The target is the filamentous hemagglutinin N-terminal domain-containing protein of a Pseudomonadota bacterium. Its binding site is a largely hydrophobic patch of beta strands and adjoining loops.

Target sequence: MNTRFNKRIIALLVSTAITAPTLGGELPGGATVAAGNVSIGGNGNAMTVTQKSNTAIVNWNSFSVGQGQSVNFIQPSSSSAILNRVTGSTRSTIAGAVTGNGQVYLINPNGLC

Starting sequence of the 63-residue minibinder: MYKISILMFNGKKPKIYEFELKEDGKFKLVKNYNSDVDKEEFKKSLKTLSKMMGGVEFEYEFQ

This is the structural model for those sequences.
Amino acid sequence: MNTRFNKRIIALLVSTAITAPTLGGELPGGATVAAGNVSIGGNGNAMTVTQKSNTAIVNWNSFSVGQGQSVNFIQPSSSSAILNRVTGSTRSTIAGAVTGNGQVYLINPNGLC
Amino acid sequence: MYKISILMFNGKKPKIYEFELKEDGKFKLVKNYNSDVDKEEFKKSLKTLSKMMGGVEFEYEFQ
């Protein structure tokens, strides 16, 4: 995290600010399936979202993927689609891996980085 | 609340966009964070997303 957002915001960072925040250890949380058939599993570092319907919509309280963590979407086909909507108040930080075998959308009114 | 950030991923490099909700109910593209956007892929993704959101309309101009 040295390069972008930024030495000013960080001020801190390294030497002192290591009390900060969002660093690894964050996976999406607070899921509610709004449409389709979805099952969520995994462990504290790797989440698996298994989509069984061709399309699905999942609302999340928060959706971030920390460094060293992952979210994998398993979908019925390459033409399958899932829409993830953040309904809580946190920005999404995608520092880890998001993978899938179909189409994945993430919408966050609070922003993405 | 009038802006949304959208990440689109289909097994390739993720693409990130910002859209602003206009008063007429359409989402206008206001920021493209990507350097290598395939226009046809983008159009397909928006069409899919529009259907999933109940027919929401998107406006955009490629730069």
């Amino acid at each position: 995290m040295n390069t972008r957002f930024n030495k000013r915001i960080i001020a801190l960072l390294v030497s002192t600010a290591i009390t900060a925040p969002t660093l690894g250890g964050e996976l999406p949380g607070g899921a509610t399936v709004a449409a389709g058939n979805v099952s969520i599993g995994g462990n504290g570092n790797a989440m698996t979202v298994t989509q069984k319907s061709n399309t699905a919509i999942v609302n999340w309280n928060s959706f971030s993927v920390g460094q060293g963590q992952s979210v994998n979407f398993i979908q019925p086909s390459s033409s399958s689609a899932i829409l993830n909507r953040v309904t809580g108040s946190t920005r999404s930080t995608i520092a880890g891996a998001v993978t899938g075998n179909g189409q994945v959308y993430l919408i966050n009114p609070n922003g993405l980085c | 609340m009038y802006k949304i950030s959208i990440l689109m991923f289909n097994g390739k490099k993720p693409k990130i966009y910002e859209f602003e909700l206009k008063e007429d109910g359409k989402f206008k593209l206001v920021k493209n964070y990507n350097s290598d956007v395939d226009k046809e892929e983008f159009k397909k993704s928006l069409k899919t997303l529009s259907k999933m959101m109940g027919g929401v309309e998107f406006e955009y101009e490629f730069q």

At the start, the binder's first strand paired through backbone hydrogen bonds with target Val104, Leu106 and Asn108, while its helix lay over target Leu83, Tyr105 and Ile107. All structures and outcomes described here were computed, not measured. Each candidate carried two binder mutations and was compared with the working design, the best one up to that point.

The candidate with Ile6Met and Thr48Asn was predicted to bind less tightly than the working design. Binder Ile6 had packed against target Ile107, and Thr48 against target Tyr105, but both replacements only grazed the target. A new hydrogen bond from binder Ser5 to the backbone of target Leu112 apparently did not make up for the looser packing.

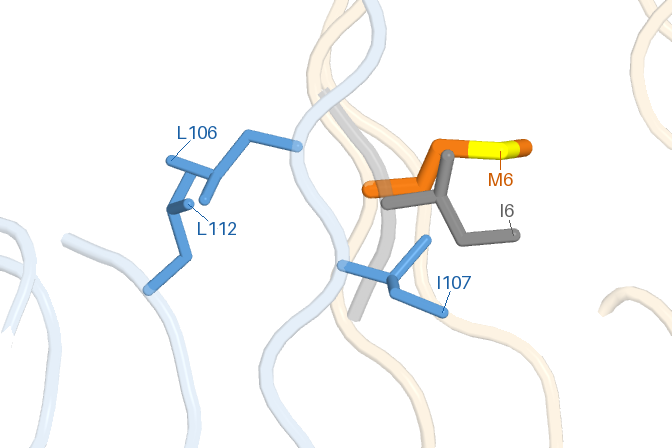
Ile6Met near target Leu106, Ile107 and Leu112, with the old side chain gray, the new one orange and the target's residues blue. Only one of the repeated predictions is pictured each time, with dashes for its possible hydrogen bonds; some don't hold up in repeat predictions, and the text doesn't count them.

In terms of predicted binding, Ile16Leu with Leu49Glu was a large step backward, and no reliable complex emerged. Binder Ile16 had only brushed target Leu112, whereas Leu49, on the helix, had rested on target Leu83, Tyr105 and Ile107. A charge on that hydrophobic surface was the likelier cause.

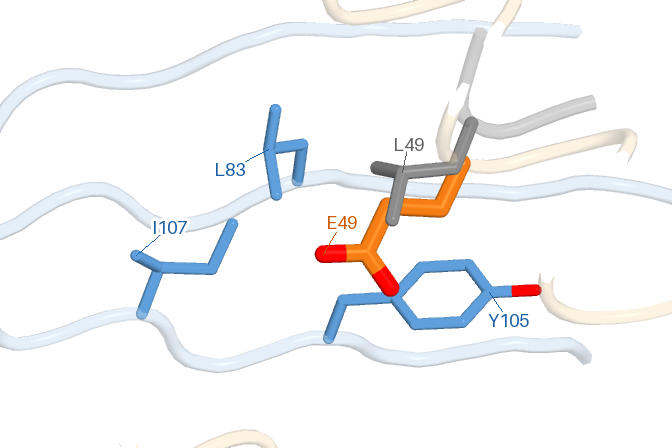
Leu49Glu with target Leu83, Tyr105 and Ile107.

Introducing Ile4Leu and Phe9His left modelled binding about the same. Binder Leu4 kept its contacts with target Ile107 and Pro109 and added Asn108. His9 gave up phenylalanine's packing on target Val98 and Val104 but hydrogen-bonded to the Val98 backbone, perhaps an even trade. Binder Leu49 lost contact with target Ile107.

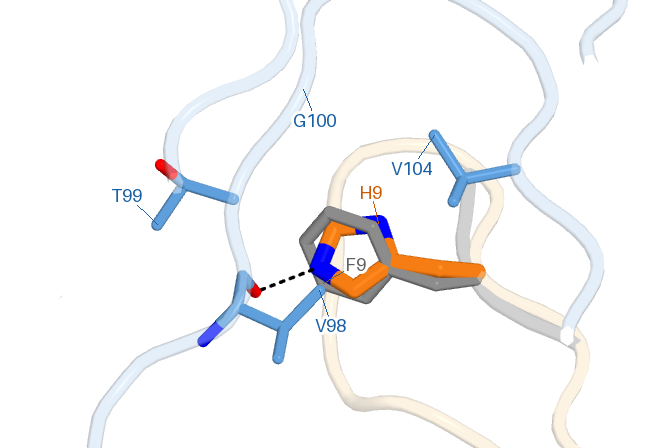
Phe9His with target Val98, Thr99, Gly100 and Val104.

The Phe9Val and Leu49Lys candidate was expected to bind far less tightly, and could not be placed on the target with confidence. Valine offered less bulk to cover target Val98, Thr99 and Val104. Lysine again put a charge at binder position 49, suggesting that neither sign suited that spot.

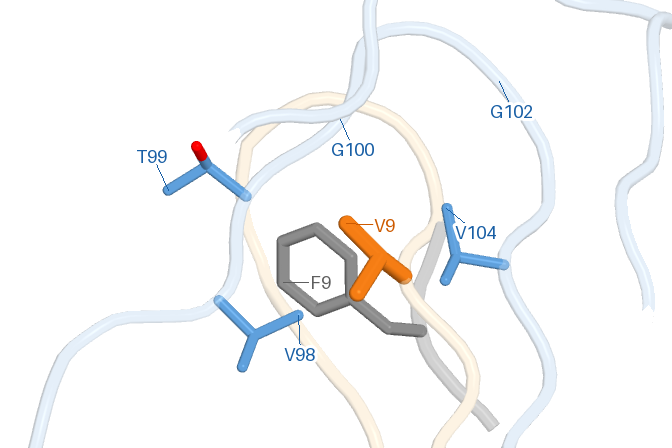
Phe9Val with target Val98, Thr99 and Val104.

Ser5Lys with Ser45Gln was a step backward for predicted binding. Both binder positions kept their contacts, and Lys5 added a hydrogen bond to the backbone of target Leu112. The only packing lost was that of binder Thr48 on target Tyr105, so the contacts explained the decline poorly.

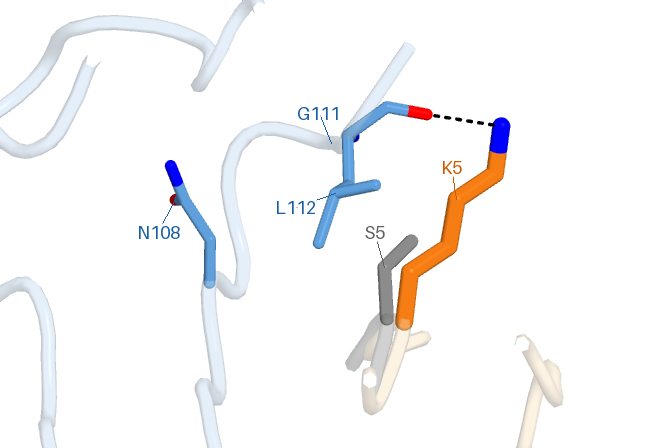
Ser5Lys with target Asn108, Gly111 and Leu112.

Together, Phe9Arg and Met52Arg severely impaired modelled binding and left no credible pose. Binder Phe9 had lain against target Val98 and Val104, and Met52 across target Ala81, Ile82, Leu83 and Tyr105. Arginine is costly to bury, and either substitution could have been responsible.

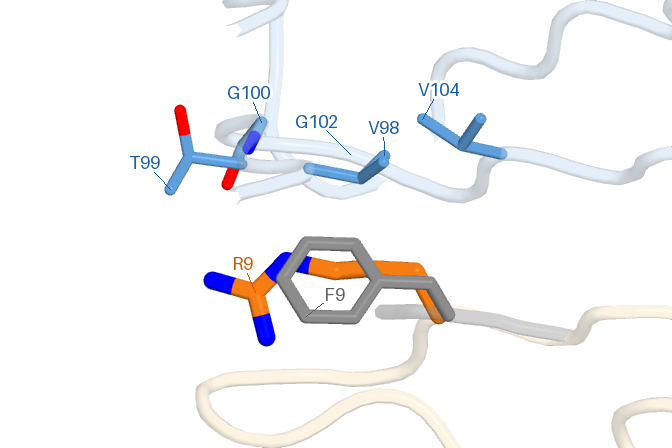
Phe9Arg with target Val98, Thr99 and Val104.

A candidate carrying Phe9Ile and Leu49Phe was predicted to bind less tightly. Binder Ile9 held on to target Val98 and Val104 but lost Thr99. Phe49 touched the same residues as leucine had, and binder Leu7 and Met53 gained packing on target Leu106 and Leu83, respectively. The contacts gave no clear reason for the setback.

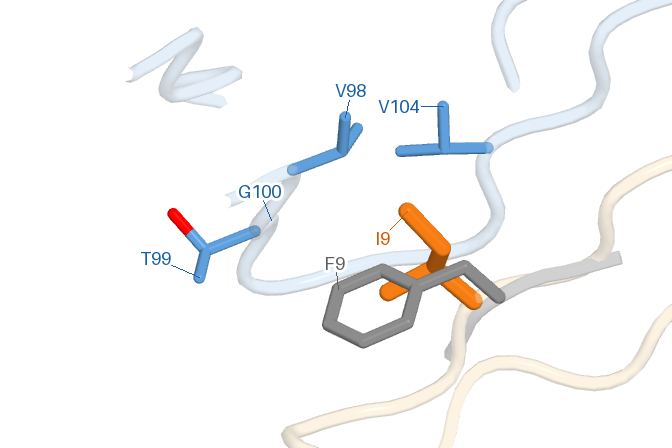
Phe9Ile with target Val98, Thr99, Gly100 and Val104.

Paired with Gly11Asn, Phe9Ile was neither a gain nor a loss in computed binding. Binder Ile9 made the same contacts as in the previous candidate, and Asn11 only skimmed target Gly100, Asn101 and Gly102. This pointed to Phe49 as the earlier liability, possibly through its bulk, unless Asn11 was masking a cost.

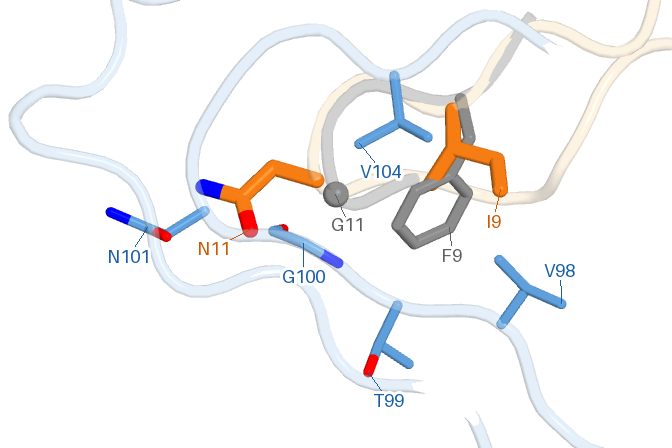
Phe9Ile and Gly11Asn with target Val98, Thr99, Gly100, Asn101 and Val104.

When introduced together, Met8Asp and Met52Gln sharply weakened predicted binding, and no dependable pose remained. Both binder methionines had packed on target Tyr105, one from the strand and one from the helix. A charged and a polar side chain probably made poor cover for that ring and its hydrophobic neighbors.

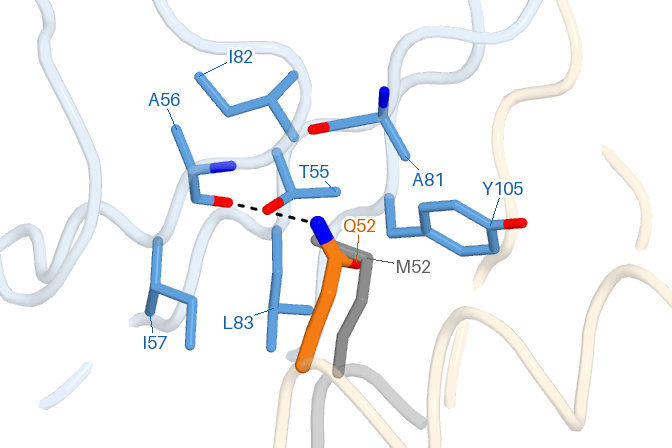
Met52Gln with target Ala81, Ile82, Leu83 and Tyr105.

The Ser5Asp and Leu49Phe candidate was expected to bind far less tightly. Both positions kept their contacts, and Asp5 added a hydrogen bond to the backbone of target Leu112. However, binder Ile4 came away from target Pro109, and Ile6 from target Ile107. The strand seemed less well seated, though either mutation could have shifted it.

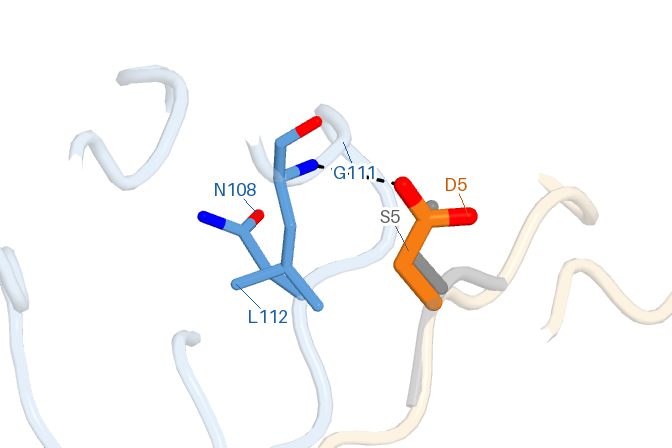
Ser5Asp with target Asn108, Gly111 and Leu112.

For predicted binding, Phe9Leu with Ser45His was an improvement, and the pair entered the working design. Binder Leu9 preserved phenylalanine's contacts with target Val98, Thr99 and Val104. His45 packed on and hydrogen-bonded to target Tyr105, where serine's hydrogen bond had involved the backbone. Its ring may have suited the tyrosine better, although the two mutations were not separated. Binder Leu49 meanwhile lost target Leu83 and Ile107.

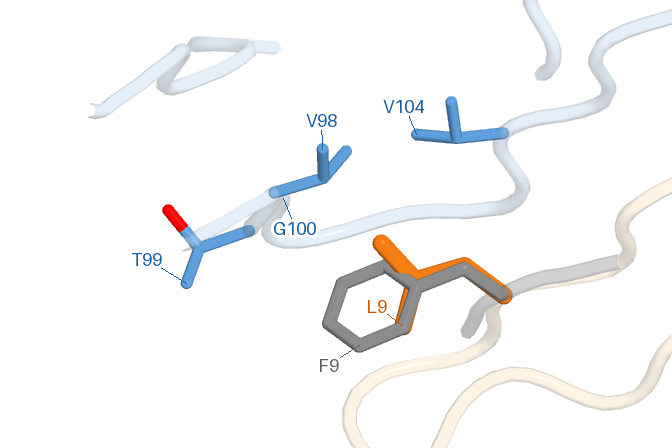
Phe9Leu with target Val98, Thr99, Gly100 and Val104.

Adding Ser5Gly and Leu7Tyr impaired modelled binding. Binder Tyr7 gained packing on target Ile94, Val98 and Leu106, but Gly5 lost serine's contacts with target Gly111 and Leu112, and Ile4 slipped off target Ile107. The backbone pairing survived, so lost packing or glycine's flexibility may have outweighed the new aromatic contacts.

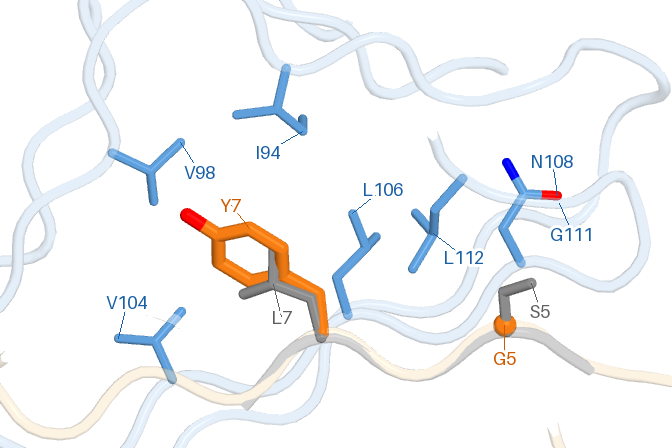
Leu7Tyr and Ser5Gly with target Ile94, Val98, Leu106, Asn108, Gly111 and Leu112.

With Tyr2Leu and Met52Arg, the binder was predicted to hold the target far less tightly. Binder Leu2 scarcely reached target Pro109, on which tyrosine had packed. Arg52 left the patch of target Ala81, Ile82, Leu83 and Tyr105 for target Thr55, consistent with a charged group avoiding a hydrophobic surface.

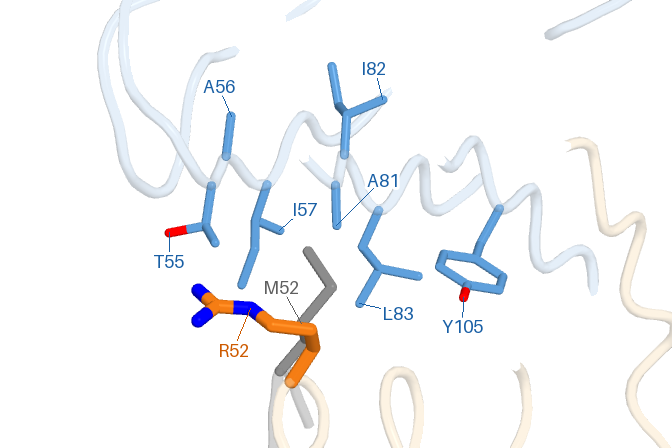
Met52Arg with target Thr55, Ala81, Ile82, Leu83 and Tyr105.

Ile4Leu with Leu9Ile was a loss in computed binding. Binder Leu4 let go of target Pro109, Ile9 of target Thr99, and Ile16 of target Leu112, while Leu7 and Leu49 gained some packing. Both substitutions had appeared in neutral candidates, but those were compared with an earlier working design that had phenylalanine at position 9.

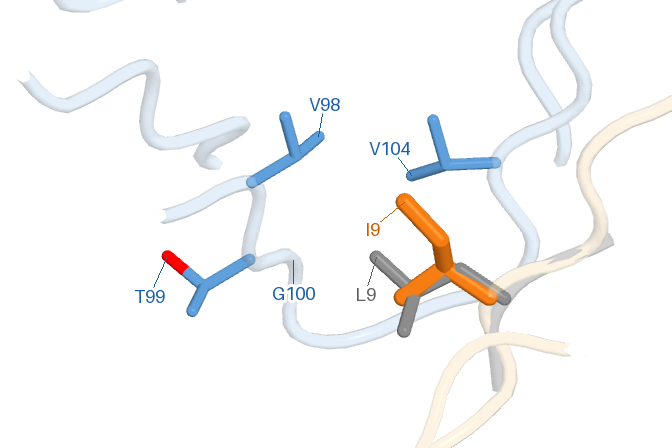
Leu9Ile with target Val98, Thr99, Gly100 and Val104.

Introducing Ser5Pro and Leu49Glu greatly impaired predicted binding, with no trustworthy pose. Binder Ser5 had paired with the backbone of target Asn108, and proline lacks the amide hydrogen used in strand pairing. Glu49 also placed a charge where leucine had met target Tyr105, so either change might have sufficed.

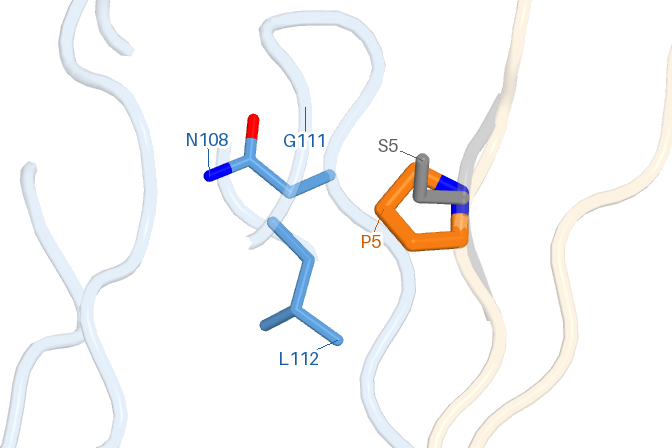
Ser5Pro with target Asn108, Gly111 and Leu112.

The Ile6Val and Met52Leu candidate was expected to bind more tightly and became the working design. Binder Val6 stayed on target Ile107, though Ile4 lost it. Leu52 kept target Leu83 and Tyr105 but released Ala81 and Ile82. Lost contacts could not explain a gain, but leucine's lower flexibility or valine's preference for strands may have helped.

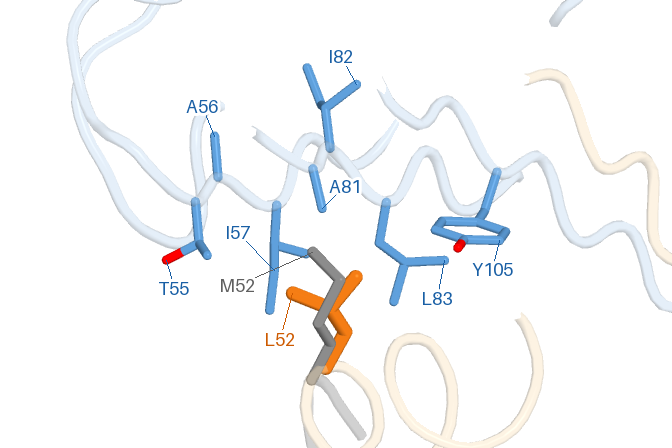
Met52Leu with target Ala81, Ile82, Leu83 and Tyr105.

In terms of modelled binding, Met8Ile with Glu23Lys was a step forward, and both were kept. Binder Ile8 packed on target Tyr105 as methionine had, and His45 gained contact with target Gln103. Position 23, in a binder loop, had no lasting target contact before or after. Isoleucine may have steadied the strand, though an effect of the charge reversal could not be excluded.

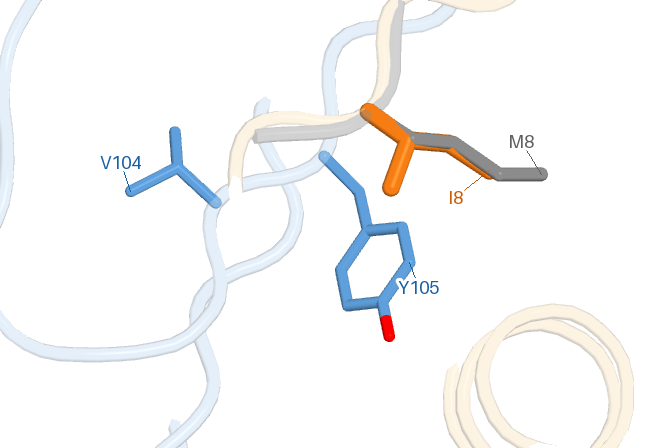
Met8Ile with target Val104 and Tyr105.

Together, Leu7Thr and Gly11Pro markedly weakened predicted binding. Binder Thr7 kept the backbone bond to target Leu106 and touched target Leu112, while Pro11 lost glycine's faint contact with target Gly100 and Gly102. Some new contacts formed, but binder Ser5, Leu9 and His45 lost packing on target Leu112, Thr99 and Gln103, respectively. Proline may have distorted the loop and shifted the strand.

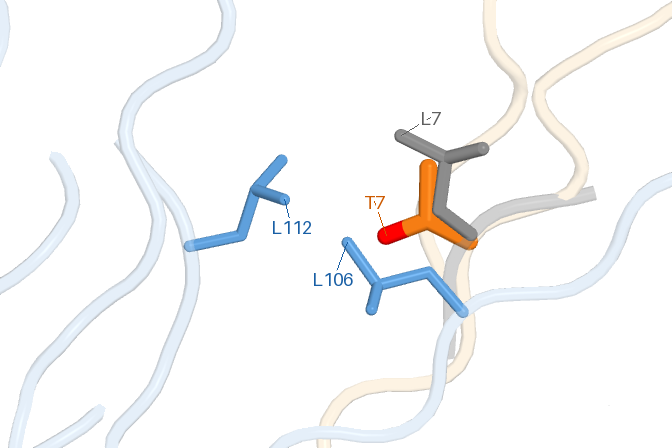
Leu7Thr with target Leu106 and Leu112, the old binder overlaid on the new pose.

The Lys3Arg and Phe62Leu candidate was predicted to bind more tightly and was carried forward. Binder position 3 only grazed target Pro109 with either side chain, and position 62 made no steady target contact. The interface did not account for this gain.

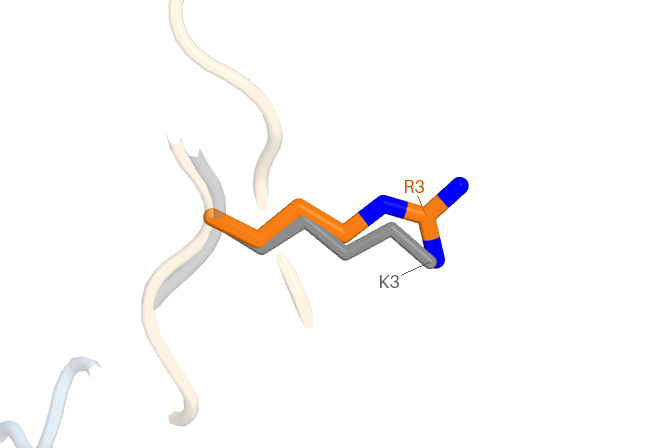
Lys3Arg, with no target residue near enough to be drawn.

That candidate was the best overall, with a confidently modelled interface and far better predicted binding than the start. It carried Lys3Arg, Ile6Val, Met8Ile, Phe9Leu, Glu23Lys, Ser45His, Met52Leu and Phe62Leu.

Final sequence: MYRISVLILNGKKPKIYEFELKKDGKFKLVKNYNSDVDKEEFKKHLKTLSKLMGGVEFEYELQ

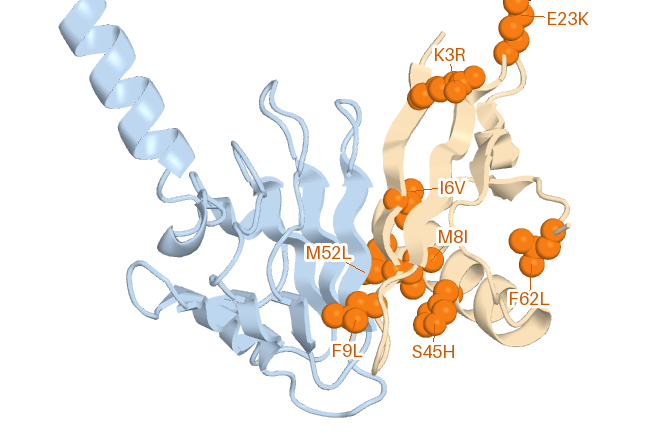
The whole final complex, with the target pale blue, the binder pale orange and side chains that differ from the start as orange spheres.

The predictions favored a binder strand whose positions 5, 7 and 9 paired with the backbone of target Asn108, Leu106 and Val104. Serine was preferred at 5, against target Gly111 and Leu112, and leucine at 9, against target Val98, Thr99 and Val104. Compact hydrophobic residues suited positions 6 and 8, over target Ile107 and Tyr105, while binder Tyr2 and Ile4 covered target Pro109. On the helix, the favored arrangement surrounded target Tyr105 with His45, Thr48, Leu49 and Leu52, with Leu52 also reaching target Leu83 and Met53 covering target Ile107.

Because mutations came in pairs, each individual preference remained an inference. The predictions argued most strongly against charge at binder positions 49 and 52, and also disfavored candidates with phenylalanine at 49, charge at 5, 8 or 9, or proline at 5 or 11. Above all, they favored intact strand pairing and close hydrophobic cover around target Tyr105.